# A nanobody against a YokE-like PH domain

The surface this nanobody covers on its target, a YokE-like PH domain-containing protein from Actinomycetes, is a set of strands bordered by loops. Aromatic and aliphatic side chains lie there beside charged ones.

Target sequence: MGVPGIPPYEVFATDTTLLCFDGRVLEVFGFNDTHRYHVRQEPRLEFDSGRRPRMSIVTGRDYRHTFSYDPHRLDGLRALADLLARSRPEPPSL

Starting nanobody sequence: QGQLVESGGGLVQPGGSLRLSCADAGDIFSYNPMAWYRQAPGKERELVARIFPLRGIIYADFVKGRFTISRDNAKSTLYLQMNSLKPEDTAMYYCARYDRGDGGKDYWGQGTRVTVSA

Folding the sequences together gives this model.
Amino acid sequence: MGVPGIPPYEVFATDTTLLCFDGRVLEVFGFNDTHRYHVRQEPRLEFDSGRRPRMSIVTGRDYRHTFSYDPHRLDGLRALADLLARSRPEPPSL
Amino acid sequence: QGQLVESGGGLVQPGGSLRLSCADAGDIFSYNPMAWYRQAPGKERELVARIFPLRGIIYADFVKGRFTISRDNAKSTLYLQMNSLKPEDTAMYYCARYDRGDGGKDYWGQGTRVTVSA
Repeated sequence: MGVPGIPPYEVFATDTTLLCFDGRVLEVFGFNDTHRYHVRQEPRLEFDSGRRPRMSIVTGRDYRHTFSYDPHRLDGLRALADLLARSRPEPPSL
Repeated sequence: QGQLVESGGGLVQPGGSLRLSCADAGDIFSYNPMAWYRQAPGKERELVARIFPLRGIIYADFVKGRFTISRDNAKSTLYLQMNSLKPEDTAMYYCARYDRGDGGKDYWGQGTRVTVSA
């Protein structure tokens, strides 16, 4: 669990898109917009490689936010994906 | 709270330099992303640079290595070093804080004017 005020992980998707995760909230800072996802929404990262690589933040059944990523940054983005998976809240007892 | 005070603007010749400062009275300075934006007359406000708590920095394409964003956490001060200034850089420059403690609400200063003219 991260310390409030200092995010534990930052990774660029491109020169102008940065993802931050502090253990509780995933933030995606695009050039003109910001998207926030709490770990209770169970955000996942999906990657679509090819000539125009795209990645998505996926929550719930139907939510998807898609944007470009640079292939040479993929290792750092996959590390974030793993961190998100490990940070999911424990299911309720009932 | 949310008081951001910019200074350091002025009139400068093309090719000149200025250093903008933004004082932030909040104790949460190092926790929040900070940014510089600018707005020229008749144009929309646009991002110049953003700095993140760890090591992330984003620059707009038009900066092209001419500007450097930095911060001094001990002084709760954000800086923008502006070199090789061009007439196109003439604008009001605003300091902004993305307040994570307030759900990502942006706080803005009142701006400092930069004029680049022969």

The target's strands present nonpolar Phe12, Leu18, Cys20 and Phe29, together with Glu10, Glu27, Thr34 and Arg36. Its loops add Thr16, Phe31 and several prolines. Numbering is sequential along each chain and follows no antibody scheme.

Nothing here is measured: all structures and binding effects are computed predictions. Each trial edits the best design so far, called the template, and is compared with it.

## 1. Ile57Met/Gly103Tyr

With Ile57Met/Gly103Tyr, predicted affinity decreases. In the template, Ile57 of CDR2 only grazes target Phe12, and Gly103 of CDR3 only grazes target Arg36. The variant cannot be placed reliably on the target, and such light contacts do not explain the loss.

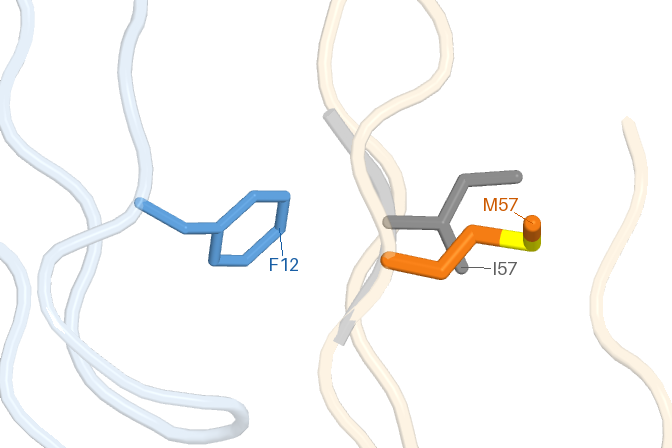
Ile57Met beside target Phe12, with the old side chain gray, the new one orange and the target blue. These views use one predicted model apiece and draw its polar contacts as dashes; only those that persist from model to model count as bonds in the text.

## 2. Phe52Lys/Gly56Lys

Phe52Lys/Gly56Lys ranks far worse. In CDR2, Phe52 rests on target Leu18, Cys20 and Phe29, while Gly56 makes a backbone hydrogen bond to target Glu10. No dependable structure emerges for the variant, but replacing a ring with a charge over this nonpolar patch is probably costly.

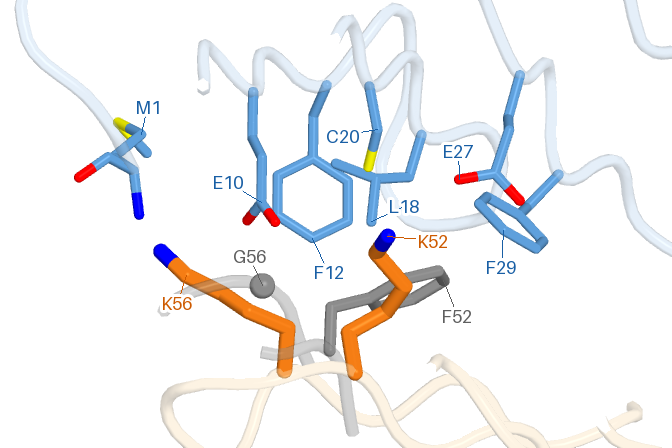
Phe52Lys/Gly56Lys among target Glu10, Phe12, Leu18, Cys20 and Phe29.

## 3. Pro53Gly/Tyr98Arg/Asp102Gly

Pro53Gly/Tyr98Arg/Asp102Gly is predicted to impair binding severely. Pro53 of CDR2 lies against target Pro7, whereas Asp102 of CDR3 has no lasting partner. Tyr98, also in CDR3, hydrogen-bonds to target Glu27 and Arg36 and leans on target Phe29 and Thr34. Arginine seems unlikely to reproduce that combination, though the variant's contacts are uncertain.

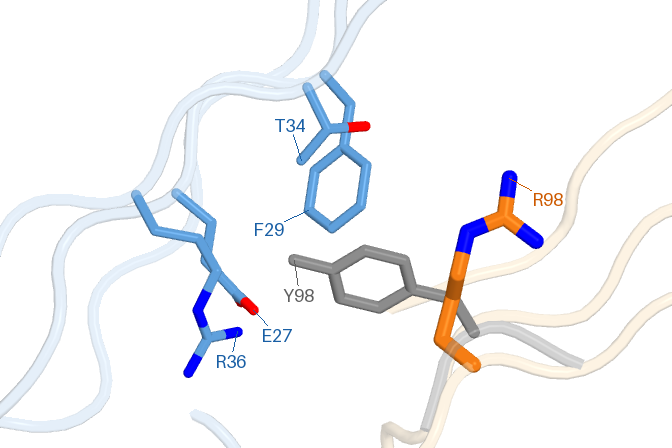
Tyr98Arg laid onto the template's pose, with target Glu27, Phe29, Thr34 and Arg36.

## 4. Tyr31Phe/Tyr98Trp/Arg100Lys

Tyr31Phe/Tyr98Trp/Arg100Lys sharply decreases predicted affinity. Tyr31 of CDR1 covers target Pro4 and Gly5, and Arg100 of CDR3 meets target Pro7 and forms a salt bridge with target Glu27. The variant has no trustworthy placement. Tryptophan lacks the hydroxyl of Tyr98, which may matter, but any of the edits could contribute.

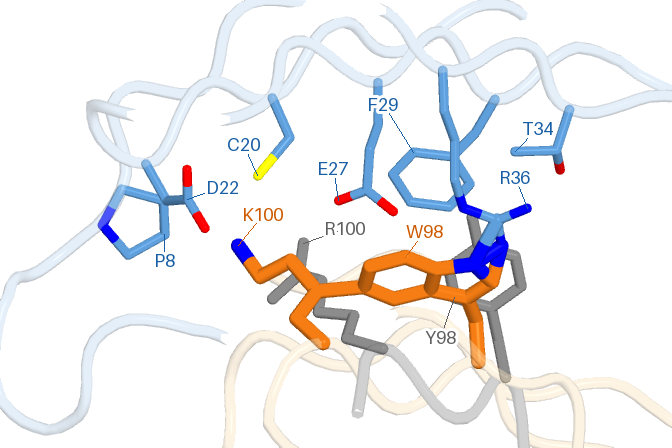
Tyr98Trp/Arg100Lys near target Glu27, Phe29, Thr34 and Arg36.

## 5. Arg50Thr/Leu54Lys

The CDR2 pair Arg50Thr/Leu54Lys ranks much worse. Arg50 merely brushes target Gly30, but Leu54 nestles against target Pro7, Pro8 and Glu10, with a backbone hydrogen bond to the last. The new contacts are unresolved. Lysine may suit the proline rings poorly despite the nearby acid, or Arg50 may support the binder's own structure.

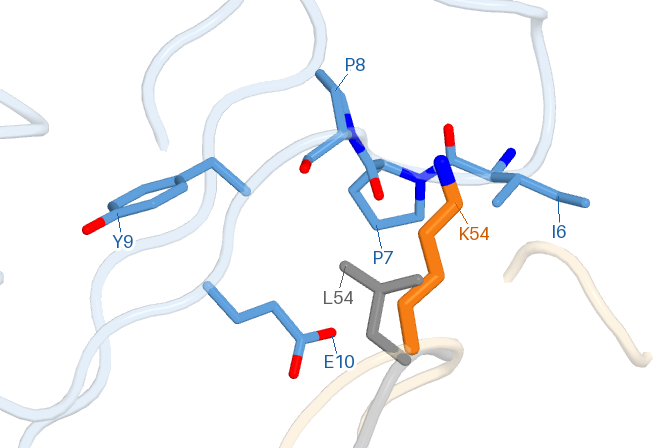
Leu54Lys superimposed on the template's pose, beside target Pro7, Pro8 and Glu10.

## 6. Pro53Tyr/Leu54His/Tyr98Phe

After Pro53Tyr/Leu54His/Tyr98Phe, predicted affinity decreases steeply. Aromatic rings replace both CDR2 residues that meet target Pro7, and position 98 loses the hydroxyl suited to bonding with target Glu27 and Arg36. The complex is not modelled with confidence, and these effects cannot be separated.

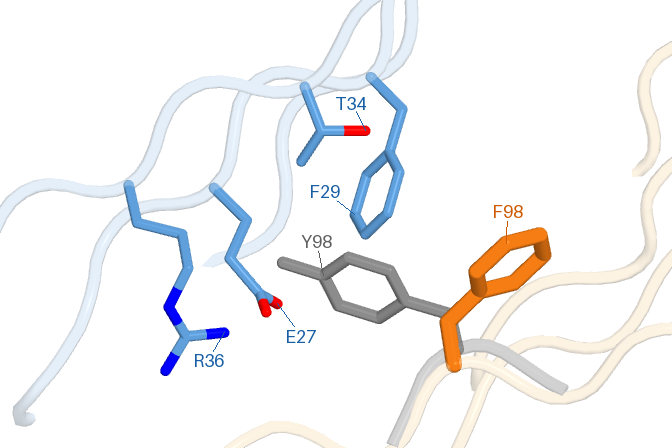
Tyr98Phe laid onto the template's pose, among target Glu27, Phe29, Thr34 and Arg36.

## 7. Ser30Met/Ile58Pro

Ser30Met/Ile58Pro is predicted to impair binding greatly. Ser30 of CDR1 scarcely reaches target Gly5, while Ile58 of CDR2 sits against target Phe12 and Thr16. Proline removes a branched side chain and a backbone NH, so it could disturb both packing and local shape, although no reliable model confirms this.

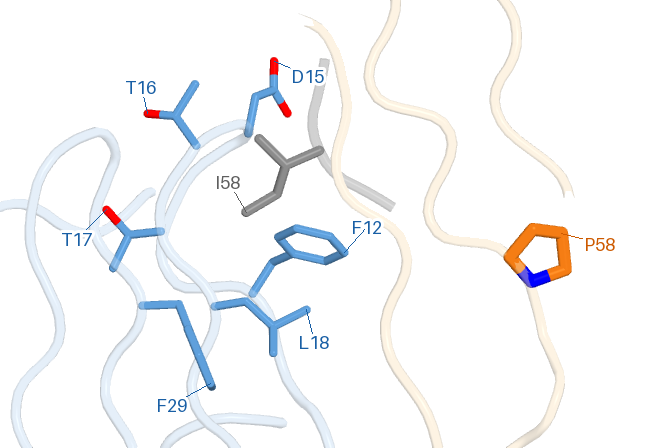
Ile58Pro overlaid on the template's pose, near target Phe12, Thr16 and Leu18.

## 8. Tyr98Phe/Gly103Tyr

Tyr98Phe/Gly103Tyr ranks far worse, and its position on the target is uncertain. Phenylalanine could still cover target Phe29, but its ring cannot hydrogen-bond to target Glu27 or Arg36. Trial 1 also contains Gly103Tyr and loses less, which points toward the missing hydroxyl without isolating it.

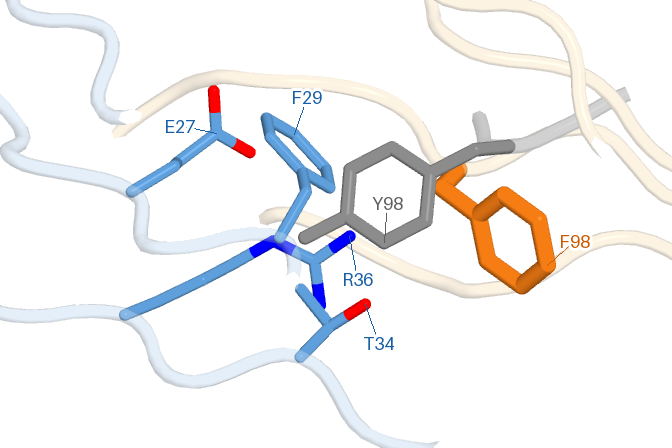
Tyr98Phe with target Glu27, Phe29, Thr34 and Arg36.

## 9. Tyr98Arg/Arg100Met

Tyr98Arg/Arg100Met brings a large decrease in predicted affinity. Target Glu27 loses both its hydrogen-bond partner, Tyr98, and its salt-bridge partner, Arg100. Moving the positive charge to binder position 98 apparently does not compensate, and the variant finds no well-defined pose.

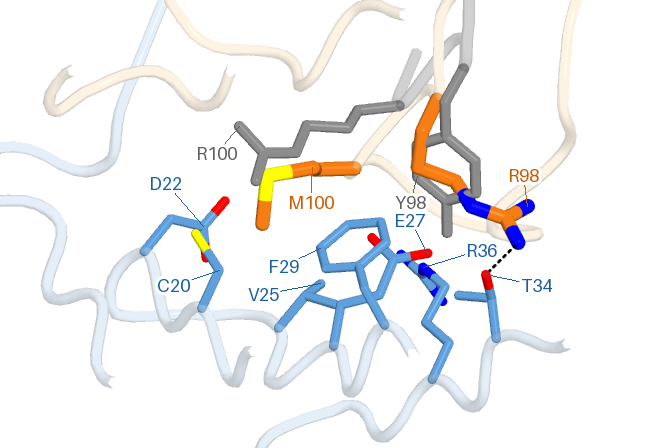
Tyr98Arg/Arg100Met beside target Asp22, Glu27, Phe29 and Arg36.

## 10. Ser30Thr/Tyr31Leu/Gly56Ala

Ser30Thr/Tyr31Leu/Gly56Ala ranks better and becomes the template. The edited CDR1 residues let go of target Pro4 and Gly5, and binder positions 54 and 56 lose their backbone hydrogen bonds to target Glu10. In exchange, Ala56 settles against target Phe12 and Leu18. A methyl group on this nonpolar surface is a plausible benefit, though it is not tested alone.

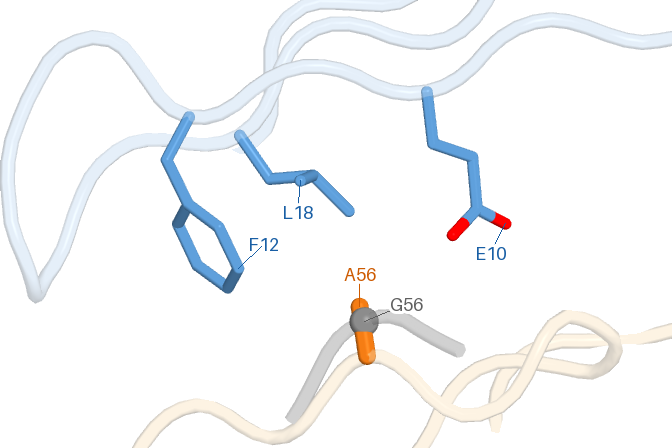
Gly56Ala with target Glu10, Phe12 and Leu18.

## 11. Leu54Gly/Tyr98Trp

Leu54Gly/Tyr98Trp is predicted to impair binding heavily. Glycine removes the side chain that lies on target Pro8 and Glu10. Tryptophan may fit poorly where Tyr98 joins target Glu27, Phe29, Thr34 and Arg36. The variant's arrangement is too uncertain to show which matters more.

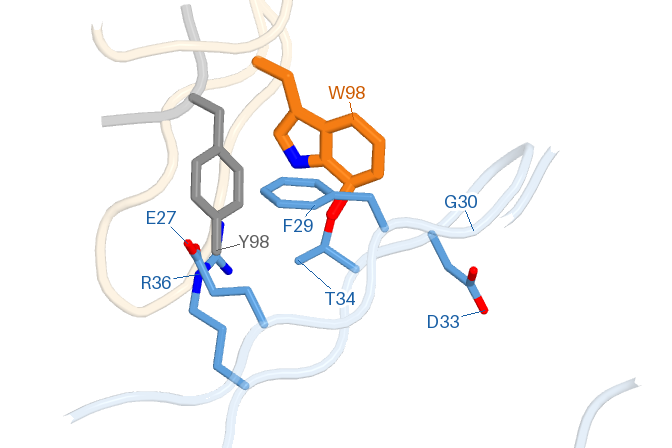
Tyr98Trp among target Glu27, Phe29, Thr34 and Arg36.

## 12. Thr30Ser/Tyr59Ile

With Thr30Ser/Tyr59Ile, predicted affinity increases, and both edits are carried forward. Binder position 30 has no steady contact with either side chain. In CDR2, Tyr59 skims target Thr16, while Ile59 skims both that residue and target Phe31. Leu54 also leaves target Pro8. These modest changes do not explain the gain.

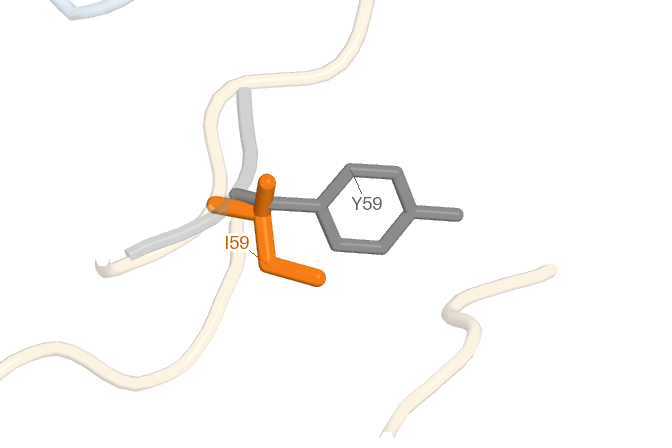
Tyr59Ile, with no target residue near enough to be drawn.

## 13. Arg100Lys/Gly103Asp

Arg100Lys/Gly103Asp ranks worse. Lys100 keeps the salt bridge to target Glu27 but lacks arginine's packing against it. Gly103 makes a backbone hydrogen bond to target Arg36 in this template, whereas Asp103 hardly reaches that residue despite its opposite charge. Packing also disappears between binder Arg50 and target Phe29, and between binder Tyr98 and target Arg36. Matching charges seem insufficient without a close fit.

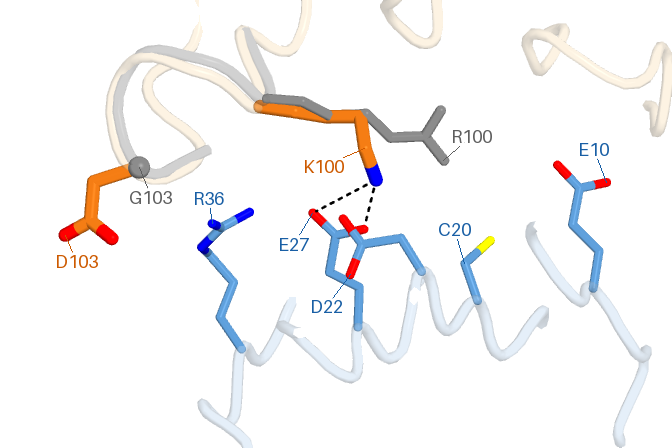
Arg100Lys/Gly103Asp near target Asp22, Glu27 and Arg36.

## 14. Leu31Tyr/Tyr98Arg

For Leu31Tyr/Tyr98Arg, predicted affinity decreases greatly. Tyr31 reaches target Met1 where Leu31 has no stable partner, and Leu54 regains its backbone hydrogen bond to target Glu10. Arg98 still lies on target Phe29 and Thr34 and forms a salt bridge with target Glu27. However, it puts a positive charge beside target Arg36, where tyrosine offers a hydrogen bond. That exchange probably outweighs the added contacts.

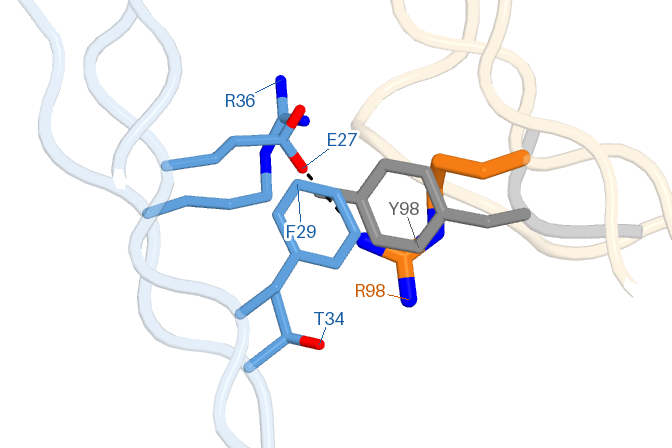
Tyr98Arg with target Glu27, Phe29, Thr34 and Arg36.

## 15. Gly103Asn/Gly104Glu

Gly103Asn/Gly104Glu ranks much worse. Both CDR3 glycines adjoin target Arg36, the first through a backbone hydrogen bond and the second through a glancing touch. The variant yields no credible pose. Side chains here may crowd the site or disfavor a loop shape that glycine allows.

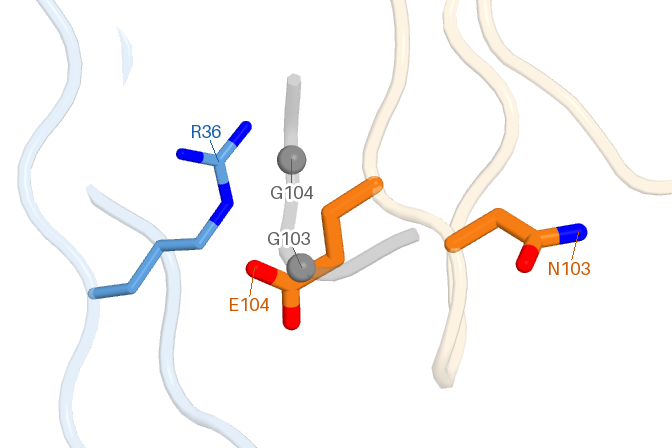
Gly103Asn/Gly104Glu beside target Arg36.

## 16. Leu31Tyr/Arg55Gly

Leu31Tyr/Arg55Gly is predicted to improve binding, and both edits enter the template. Tyr31 gains a faint contact with target Pro4. At CDR2 position 55, neither the outgoing arginine nor the glycine holds the target steadily. Glycine might ease the loop's turn, but the contacts leave the improvement unexplained.

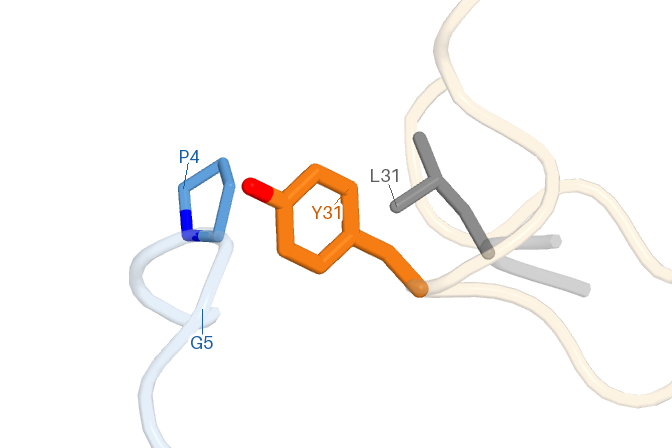
Leu31Tyr near target Pro4 and Gly5.

## 17. Pro33Ile/Ala56Met/Gly103Tyr

Pro33Ile/Ala56Met/Gly103Tyr decreases predicted affinity by a wide margin. Pro33 of CDR1 rests on target Phe29, Ala56 rests on target Phe12, and Gly103 bonds through its backbone to target Arg36. Every replacement is bulkier, so crowding is a reasonable guess, though the new contacts cannot be assigned.

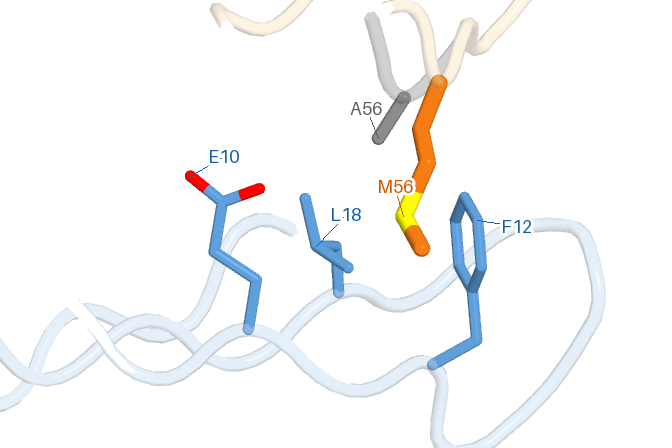
Ala56Met with target Glu10, Phe12 and Leu18.

## What the target wants from a binder

The best design is that of trial 16. It ranks far better than the start, has a confidently predicted interface, and differs from the start by Arg55Gly/Gly56Ala/Tyr59Ile.

Final nanobody sequence: QGQLVESGGGLVQPGGSLRLSCADAGDIFSYNPMAWYRQAPGKERELVARIFPLGAIIIADFVKGRFTISRDNAKSTLYLQMNSLKPEDTAMYYCARYDRGDGGKDYWGQGTRVTVSA

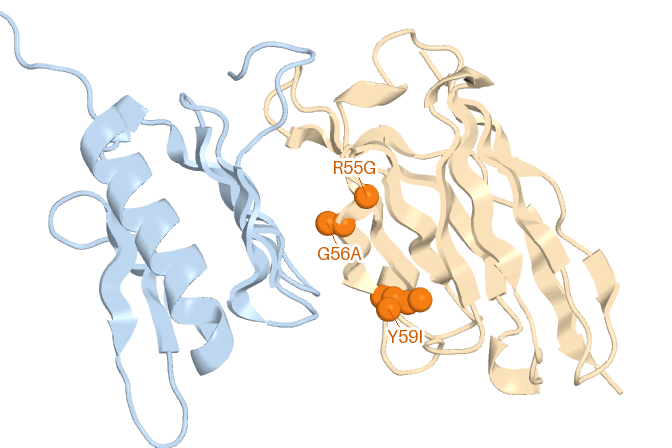
The final complex, with the target pale blue, the binder pale orange and the side chains that differ from the start as orange spheres.

The predictions favor nonpolar cover for the target's nonpolar residues: binder Phe52 on Leu18, Cys20 and Phe29, binder Pro33 on Phe29, and a small alanine at binder position 56 on Phe12. The binder's Ile58 and framework Leu47 and Ala60 gather around target Phe31, while its Arg50 and Leu54 lie against target Phe29 and Glu10, respectively.

In CDR3, they favor tyrosine at position 98, with a ring for packing and a hydroxyl for target Glu27 and Arg36. Every variant that replaces it ranks far worse, though none changes it alone. They also favor arginine at 100 against target Glu27, and glycine at 103 and 104 beside target Arg36.

As far as grouped edits can show, the predictions argue against lysine on the nonpolar patch, proline at binder position 58, bulk at 56 or 103, and a positive charge next to target Arg36.